# Fitting a two-helix binder to a metal-binding protein

How can a small protein cover a surface that mixes cysteines, methionines and valines with charged side chains and exposed backbone? Nonpolar groups favor burial, whereas polar groups give up water at a cost unless they find partners. Our target, a metal-binding protein from Gammaproteobacteria, poses this problem to a 68-residue minibinder.

Target sequence: MNIRIKAWIFIGLISSYTTQSMAEVSMTVYKTPSCGCCQKWVDHLTENGIQTNVIALSDLAPIKSKHGVQGRYRSCHTGLVATEYSEGKHYIFEGHIPAKYVEAFLANPPAGAFGLSVPGMPVGSPGMEVGDRLDYYQVLQLNEDGSSSVYAHVNQ

Starting binder: PLSPEEQEFDEIMQQWMDNMLQQAQDLLRDQQNGNRSPSERRADIEHLRRNMRQMQDFMEYRLDRYRQ

A model of the two together, with the target as the first chain:
């Protein structure tokens, strides 16, 4: 039995195992049927590798209330990602949040956090691009105790 | 006819108006149902006020940009 043959087979097998299957993130996005900026945000997510399922509703207030999104944190759309550990629980992504912060939050959710919010519709946020204007805004972390904190600063 | 950039400004203005209308309707619904403490109501009103100021500032920017 030739040592060179064993080494060749071993190297070939290692190379064959380099392909990886990545877990896909899937977000359910609630928006009104006519919200163009909401759709642009959905496109931003898919361009960044986040799968989306869009549900059009005329009234989003019940979904926002059900998931604890208080009025001061609300925007024009609401994203939900099912948690791995609890049936019926979701991470909440409210508003025009850059995809990189959605991904960062899902990769390492802060203790006691249930989601992120970009309140309102800041100019220059994903889906709100127009002209050269880039407004400063914050990405807020939403906590289960009803508090919030700054998760990121954008266009500082 | 509007340029593509002018159309984008006007579409964003429309979306902002729709979002603020929804926020106002939610405030009225919550007030009628008694679902908010006084402090929560003040926070929601201030959020709406901030969005109105941002829309006004954006409108002035649009008018200045296409003033001619």
């Amino acid at each position: 039995m030739n040592i060179r043959i064993k080494a060749w087979i071993f190297i070939g097998l290692i190379s064959s195992y380099t392909t990886q299957s990545m877990a896909e993130v899937s977000m359910t996005v609630y928006k009104t049927p006519s919200c163009g900026c909401c759709q642009k945000w959905v496109d931003h997510l898919t361009e960044n590798g986040i799968q989306t399922n869009v549900i059009a509703l005329s009234d989003l207030a019940p979904i926002k209330s059900k998931h604890g999104v208080q009025g001061r944190y609300r925007s024009c759309h609401t994203g939900l990602v099912a948690t791995e550990y609890s049936e019926g629980k979701h991470y909440i992504f409210e508003g025009h949040i850059p995809a990189k912060y959605v991904e960062a939050f899902l990769a390492n959710p802060p203790a006691g956090a249930f989601g992120l919010s970009v309140p309102g519709m800041p100019v220059g946020s994903p889906g709100m691009e127009v002209g050269d204007r880039l407004d400063y805004y914050q990405v807020l972390q939403l906590n289960e105790d009803g508090s919030s904190s700054v998760y990121a600063h954008v266009n500082q | 006819p509007l340029s593509p950039e002018e159309q984008e400004f006007d579409e964003i203005m429309q979306q902002w108006m729709d979002n603020m209308l929804q926020q106002a309707q939610d405030l009225l619904r919550d007030q009628q149902n008694g679902n908010r403490s006084p402090s929560e109501r003040r926070a929601d009103i201030e959020h709406l006020r901030r969005n109105m100021r941002q829309m006004q500032d954006f409108m002035e920017y649009r008018l200045d940009r296409y003033r001619q």

Structures and outcomes here are both computational: a prediction, not an assay, decides each verdict. Each variant is built on and compared with the best design so far, called the template. Target residues are identified as such; all others belong to the binder.

## The charged rim and the 57–58 pair

We begin with E8→K and D26→V, both in helix 1. E8 rests against target V130, while D26 forms a salt bridge with target R74 and lies near the like-charged target D59. The variant is predicted to perform far worse than the template. K8 sits near another positive charge, target K40, and V26 trades the salt bridge for contact with target A61. Either could be costly.

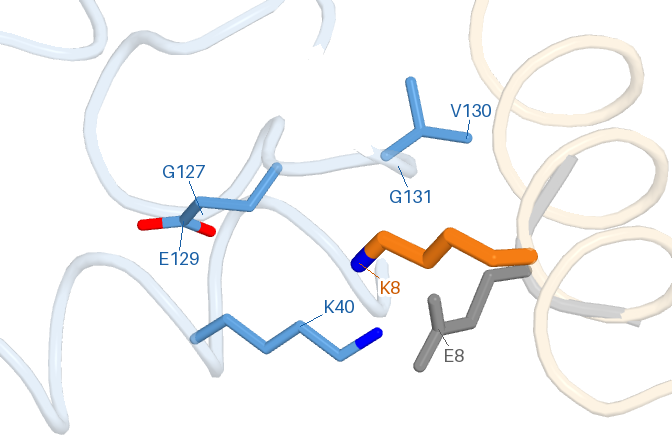
E8→K near target K40 and V130, with the old side chain gray, the new one orange and target residues blue. These views use one predicted model apiece and draw its polar contacts as dashes; the discussion ignores those that don't recur across predictions.

In helix 2, D57→Y and F58→G replace a salt bridge to target R133 and a ring lying on target V123 and V130. Predicted binding drops sharply. No reliable pose emerges, so we cannot read new contacts or divide the blame, though glycine both removes the ring and tends to destabilize helices.

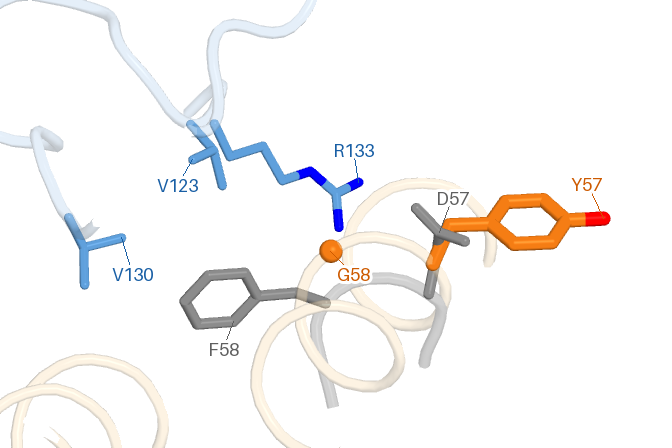
D57→Y and F58→G, laid onto the earlier pose, with target V123, V130 and R133.

D26→Y changes only the acid paired with target R74. Computed affinity is diminished. The tyrosine lies against target G71 and R74, but this packing apparently cannot replace the charge pair. Contacts made by E5, F9 and N19 also disappear.

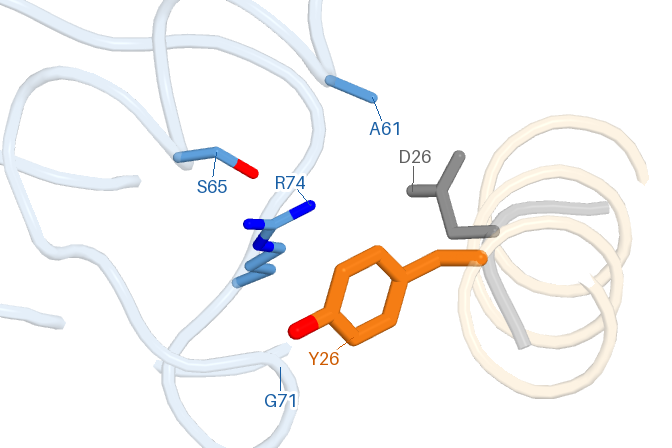
D26→Y with target G71 and R74.

## The middle of the interface

E11→D and Q15→Y come together. E11 only grazes target K40; Q15 hydrogen-bonds to the backbone of target S34 and touches target C35 and C37. The pair compromises predicted affinity. D11 makes no lasting contact, and Y15 reaches target G36, C37, M121 and M128 without the hydrogen bond. R29 also loses its salt bridge to target D59. The larger ring may disturb the fit, but its effect is not isolated.

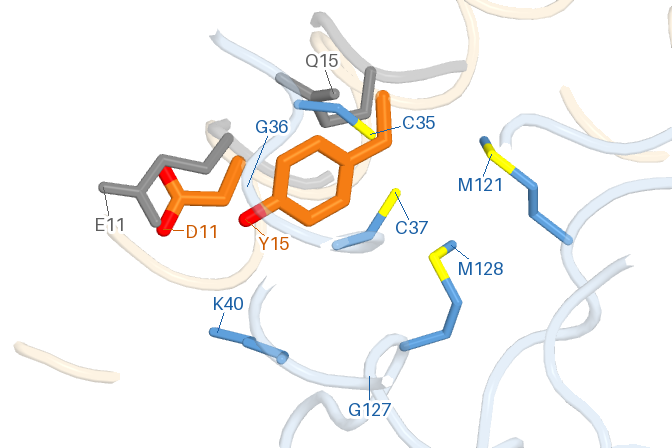
Q15→Y and E11→D with target C37, K40, M121 and M128.

A43→V enlarges a helix 2 residue that just brushes target R72. Modelled affinity turns out lower. Valine settles against that arginine, but neighboring D44 loses contact with target G71. Branching at the β-carbon, close to the backbone, may be awkward here.

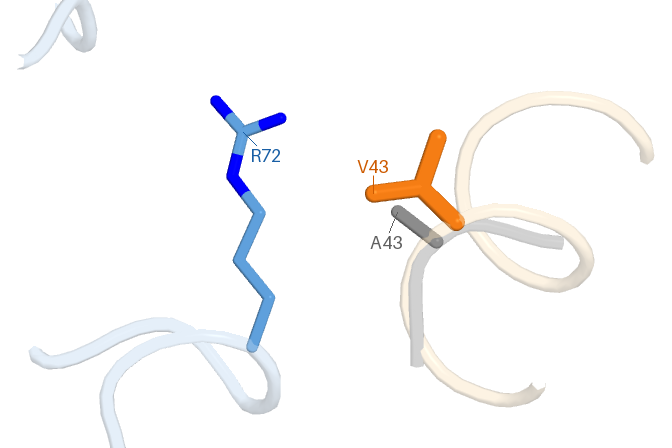
A43→V beside target R72.

N19→F replaces a small amide touching target C76 and M121. Taken alone, it is expected to bind more tightly, and it becomes the template. The ring keeps both contacts and adds target R74 and S75. It probably fills this space better while sparing the cost of burying an amide.

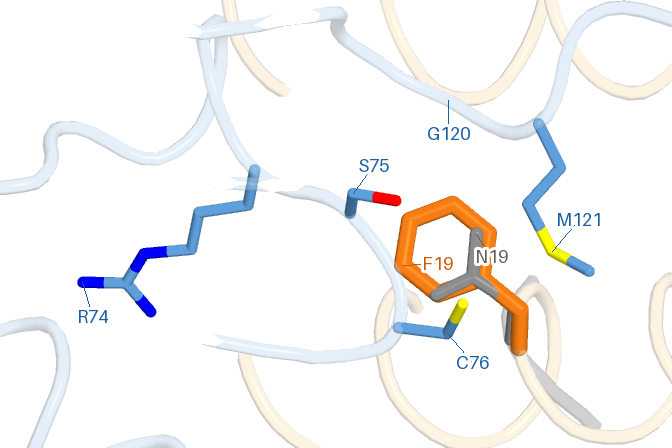
N19→F among target R74, S75, C76 and M121.

F58→L alters the residue covering target V123 and V130. This form is predicted to perform on a par with the template and is not kept. Leucine touches only target V123, while W16 shifts from that valine to target M128. An aromatic ring seems dispensable at 58.

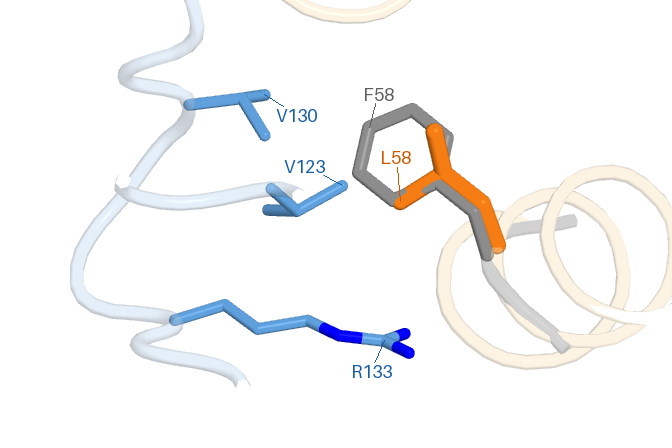
F58→L with target V123 and V130.

## Nonpolar contacts and their polar neighbors

I12→N and R36→M change an isoleucine resting on target M128 and V130, and a loop arginine near the like-charged target R74. Predicted binding is reduced. N12 retains only target M128, M36 has no stable partner, and the R29 salt bridge is lost. An amide plausibly suits this nonpolar patch poorly, although the two changes cannot be separated.

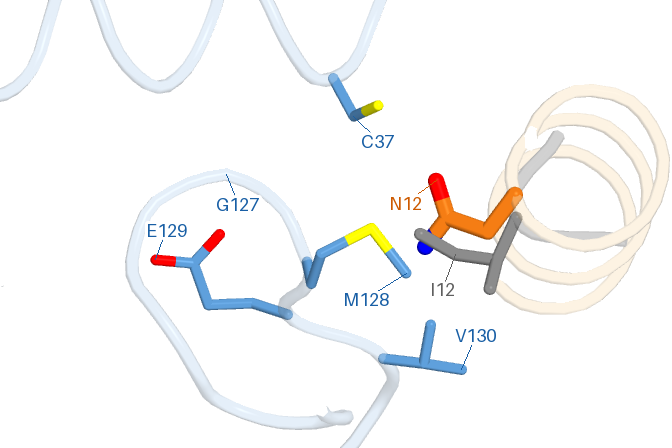
I12→N with target M128 and V130.

Next come F19→V and E40→F. F19 spans target R74, S75, C76 and M121, whereas E40 hardly reaches target Q70. Computed affinity is greatly diminished, and the pose is too uncertain to interpret. Shrinking residue 19 would fit the earlier benefit of a ring there, but F40 may contribute too.

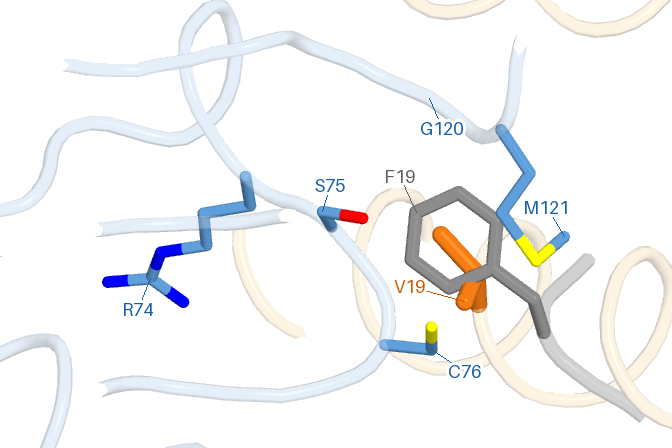
F19→V with target R74, S75, C76 and M121.

H47→A removes a ring that touches target R72 and P119 and hydrogen-bonds to the backbone of target R74. The change spares predicted affinity, and the template stands. Alanine keeps only the contact with target R72. The histidine's interactions may barely repay the cost of taking it out of water.

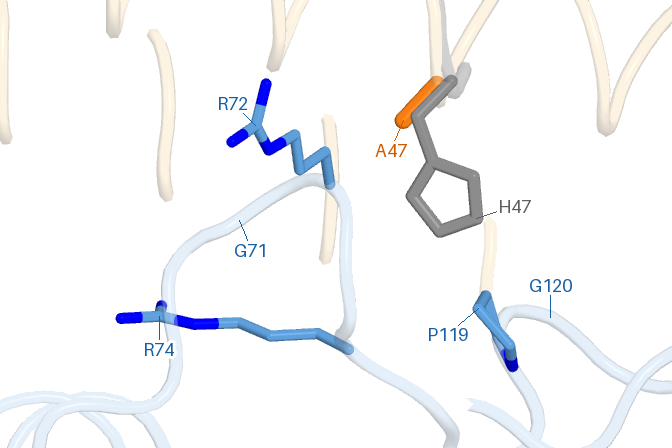
H47→A with target R72, R74 and P119.

F58→I again replaces the ring over target V123 and V130. Modelled affinity comes out lower. Like leucine, isoleucine touches only target V123, so losing target V130 cannot explain their difference. Its β-branched shape may shift the helix: R65 loses its salt bridge to target D132, and contacts from E5 and W16 lapse.

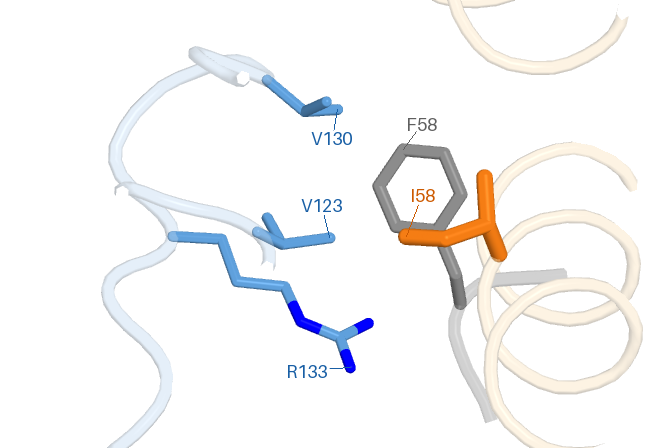
F58→I with target V123 and V130.

E11→V and F19→Y alter an acid that, in this template, pairs with target K40, and the ring spanning target R74, S75, C76 and M121. The variant is expected to bind less tightly. V11 has no lasting partner. Y19 hydrogen-bonds to the backbone of target R74 and S75, but D26 loses its salt bridge. Either lost charge pair could matter.

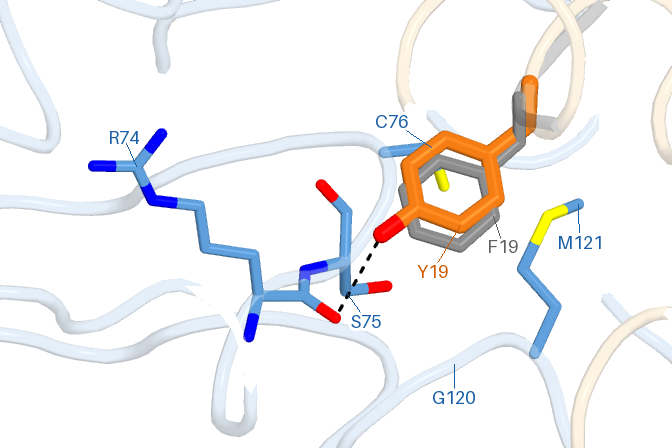
F19→Y with target R74, S75, C76 and M121.

## Helix 1 and the connecting loop

E8→L and R36→A replace the acid lying on target V130 and the arginine near target R74. This form is predicted to outperform the template, and both changes carry forward. L8 still touches target V130, while A36 makes no steady contact. W16 gains target M128, and Y61 hydrogen-bonds to the backbone of target D132. A better nonpolar match, relief of repulsion, or both could be responsible.

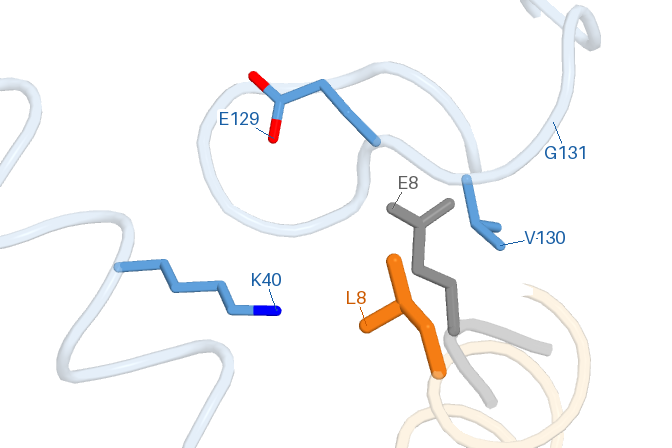
E8→L with target K40 and V130.

F19→Y now appears by itself, at a ring that contacts target R74, S75, C76, G120 and M121. Predicted binding weakens. Tyrosine again makes its backbone hydrogen bonds, and again D26 loses target R74. The hydroxyl probably rearranges this corner at a cost that the new bonds do not repay.

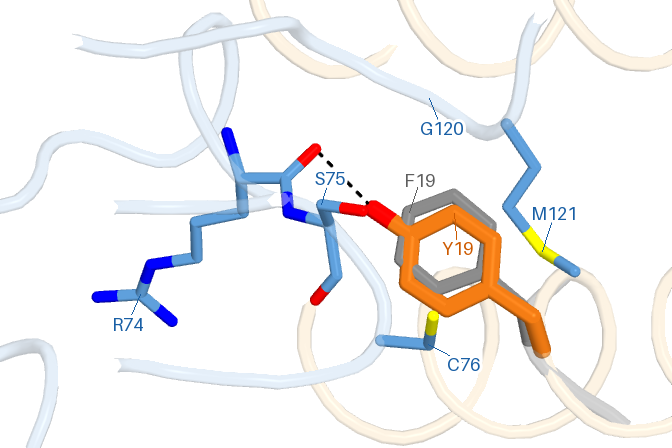
F19→Y with target R74, S75 and G120.

E11→M changes a residue that currently has no consistent target contact. Computed affinity is retained, and the change is not adopted. Methionine reaches target G36, C37 and K40, but these contacts may be too peripheral to matter.

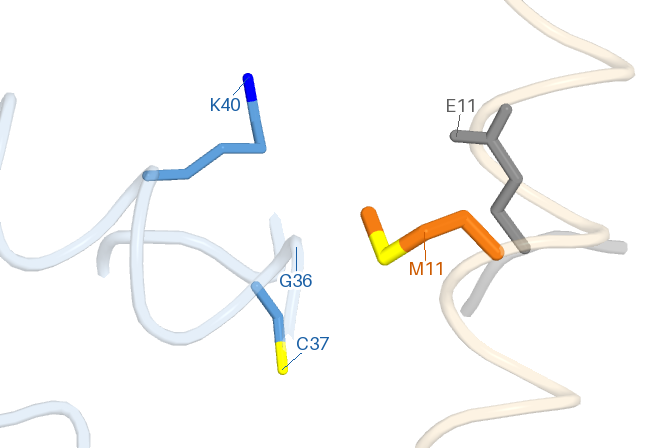
E11→M with target G36, C37 and K40.

## The flanks of the site

R65→Y replaces the arginine paired with target D132 near the end of helix 2. The change compromises predicted affinity. Tyrosine finds no stable partner, and Y61 loses its hydrogen bond to target D132. E11 gains a salt bridge to target K40, which apparently does not compensate.

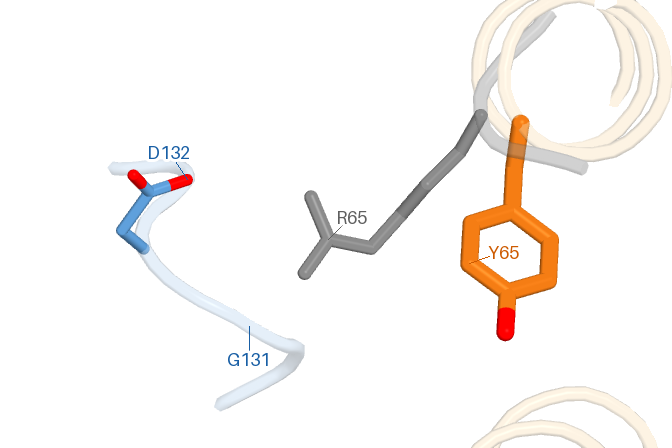
R65→Y near target G131 and D132.

A43→K lengthens the alanine, which now rests on target R72. Modelled affinity is essentially unchanged, so alanine stays. Lysine keeps the contact despite the like charge. Unlike valine, it is unbranched and flexible, which may let it direct its charge toward water.

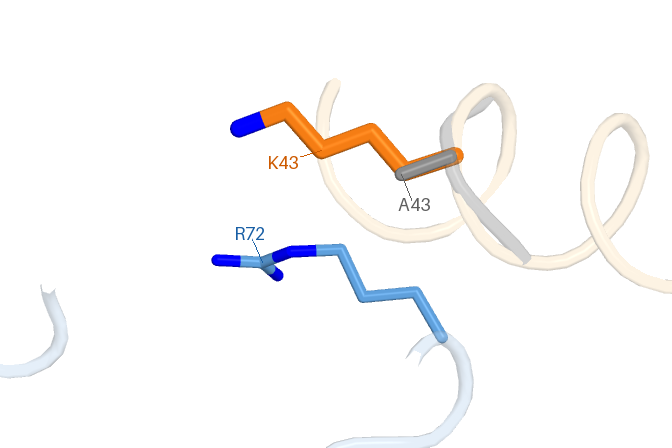
A43→K beside target R72.

Q23→L changes a helix 1 glutamine with no regular target contact. The variant is expected to bind more tightly and becomes the template. Leucine lies against target R74, probably using the hydrocarbon stem of the arginine while leaving its charged tip available to D26.

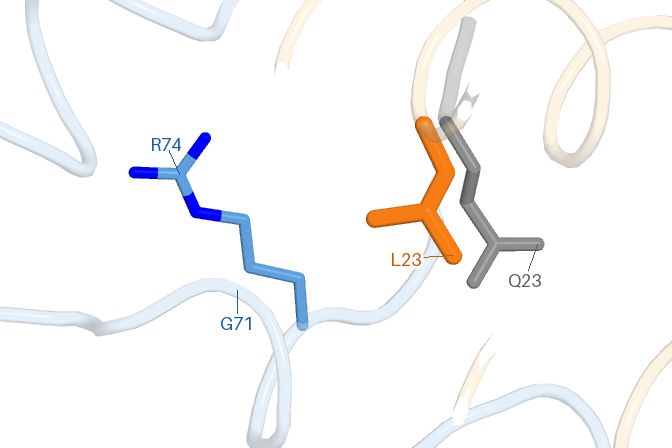
Q23→L with target G71 and R74.

E11→M and E40→Q replace two acids, the first without a steady partner and the second skimming target Q70 and R72. Predicted performance is level with the template, and neither change is kept. M11 touches target G36 and C37, while Q15 loses its contact with the former and its backbone hydrogen bond to the latter. Q40 remains marginal. Gains and losses may simply cancel.

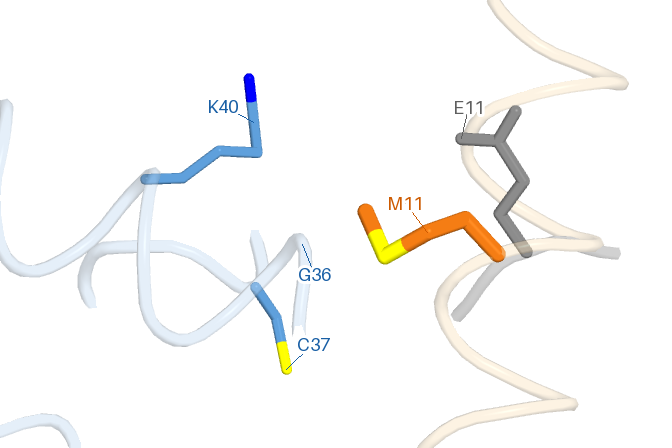
E11→M with target G36, C37 and K40.

## What this surface asks of a binder

The best design carries E8→L, N19→F, Q23→L and R36→A. It is predicted to bind far better than the starting design, with a confidently modelled interface.

Final binder: PLSPEEQLFDEIMQQWMDFMLQLAQDLLRDQQNGNASPSERRADIEHLRRNMRQMQDFMEYRLDRYRQ

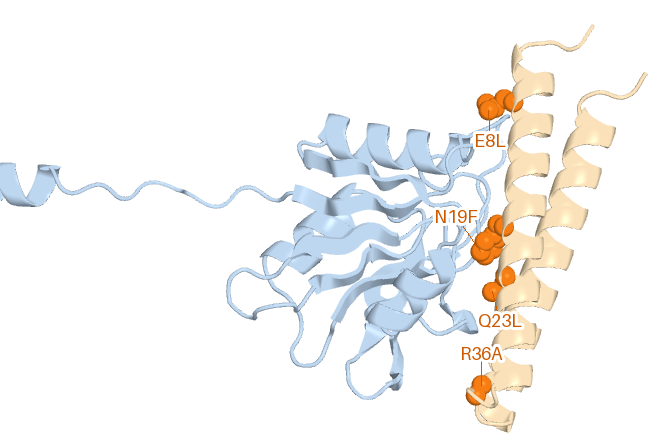
The final complex, with the target pale blue, the binder pale orange and side chains that differ from the start as orange spheres.

The predictions favor a nonpolar face formed by L8, F9, I12, W16 and F58 over target M121, V123, M128 and V130, although F9 and W16 were never varied, and L8 and I12 were tested only in paired changes. Position 58 accepts phenylalanine or leucine. The clearest individual gains come from phenylalanine at 19, against target C76 and M121, and leucine at 23, against target R74.

Around this face, the predictions favor an acid at 26 for target R74 and arginine at 65 for target D132. Paired changes suggest, less firmly, keeping glutamine at 15 and leaving 36 uncharged. There is latitude for methionine at 11, lysine at 43 and alanine at 47. The changes to avoid are tyrosine at 19, 26 or 65, valine at 43 and isoleucine at 58, even where they offer new contacts.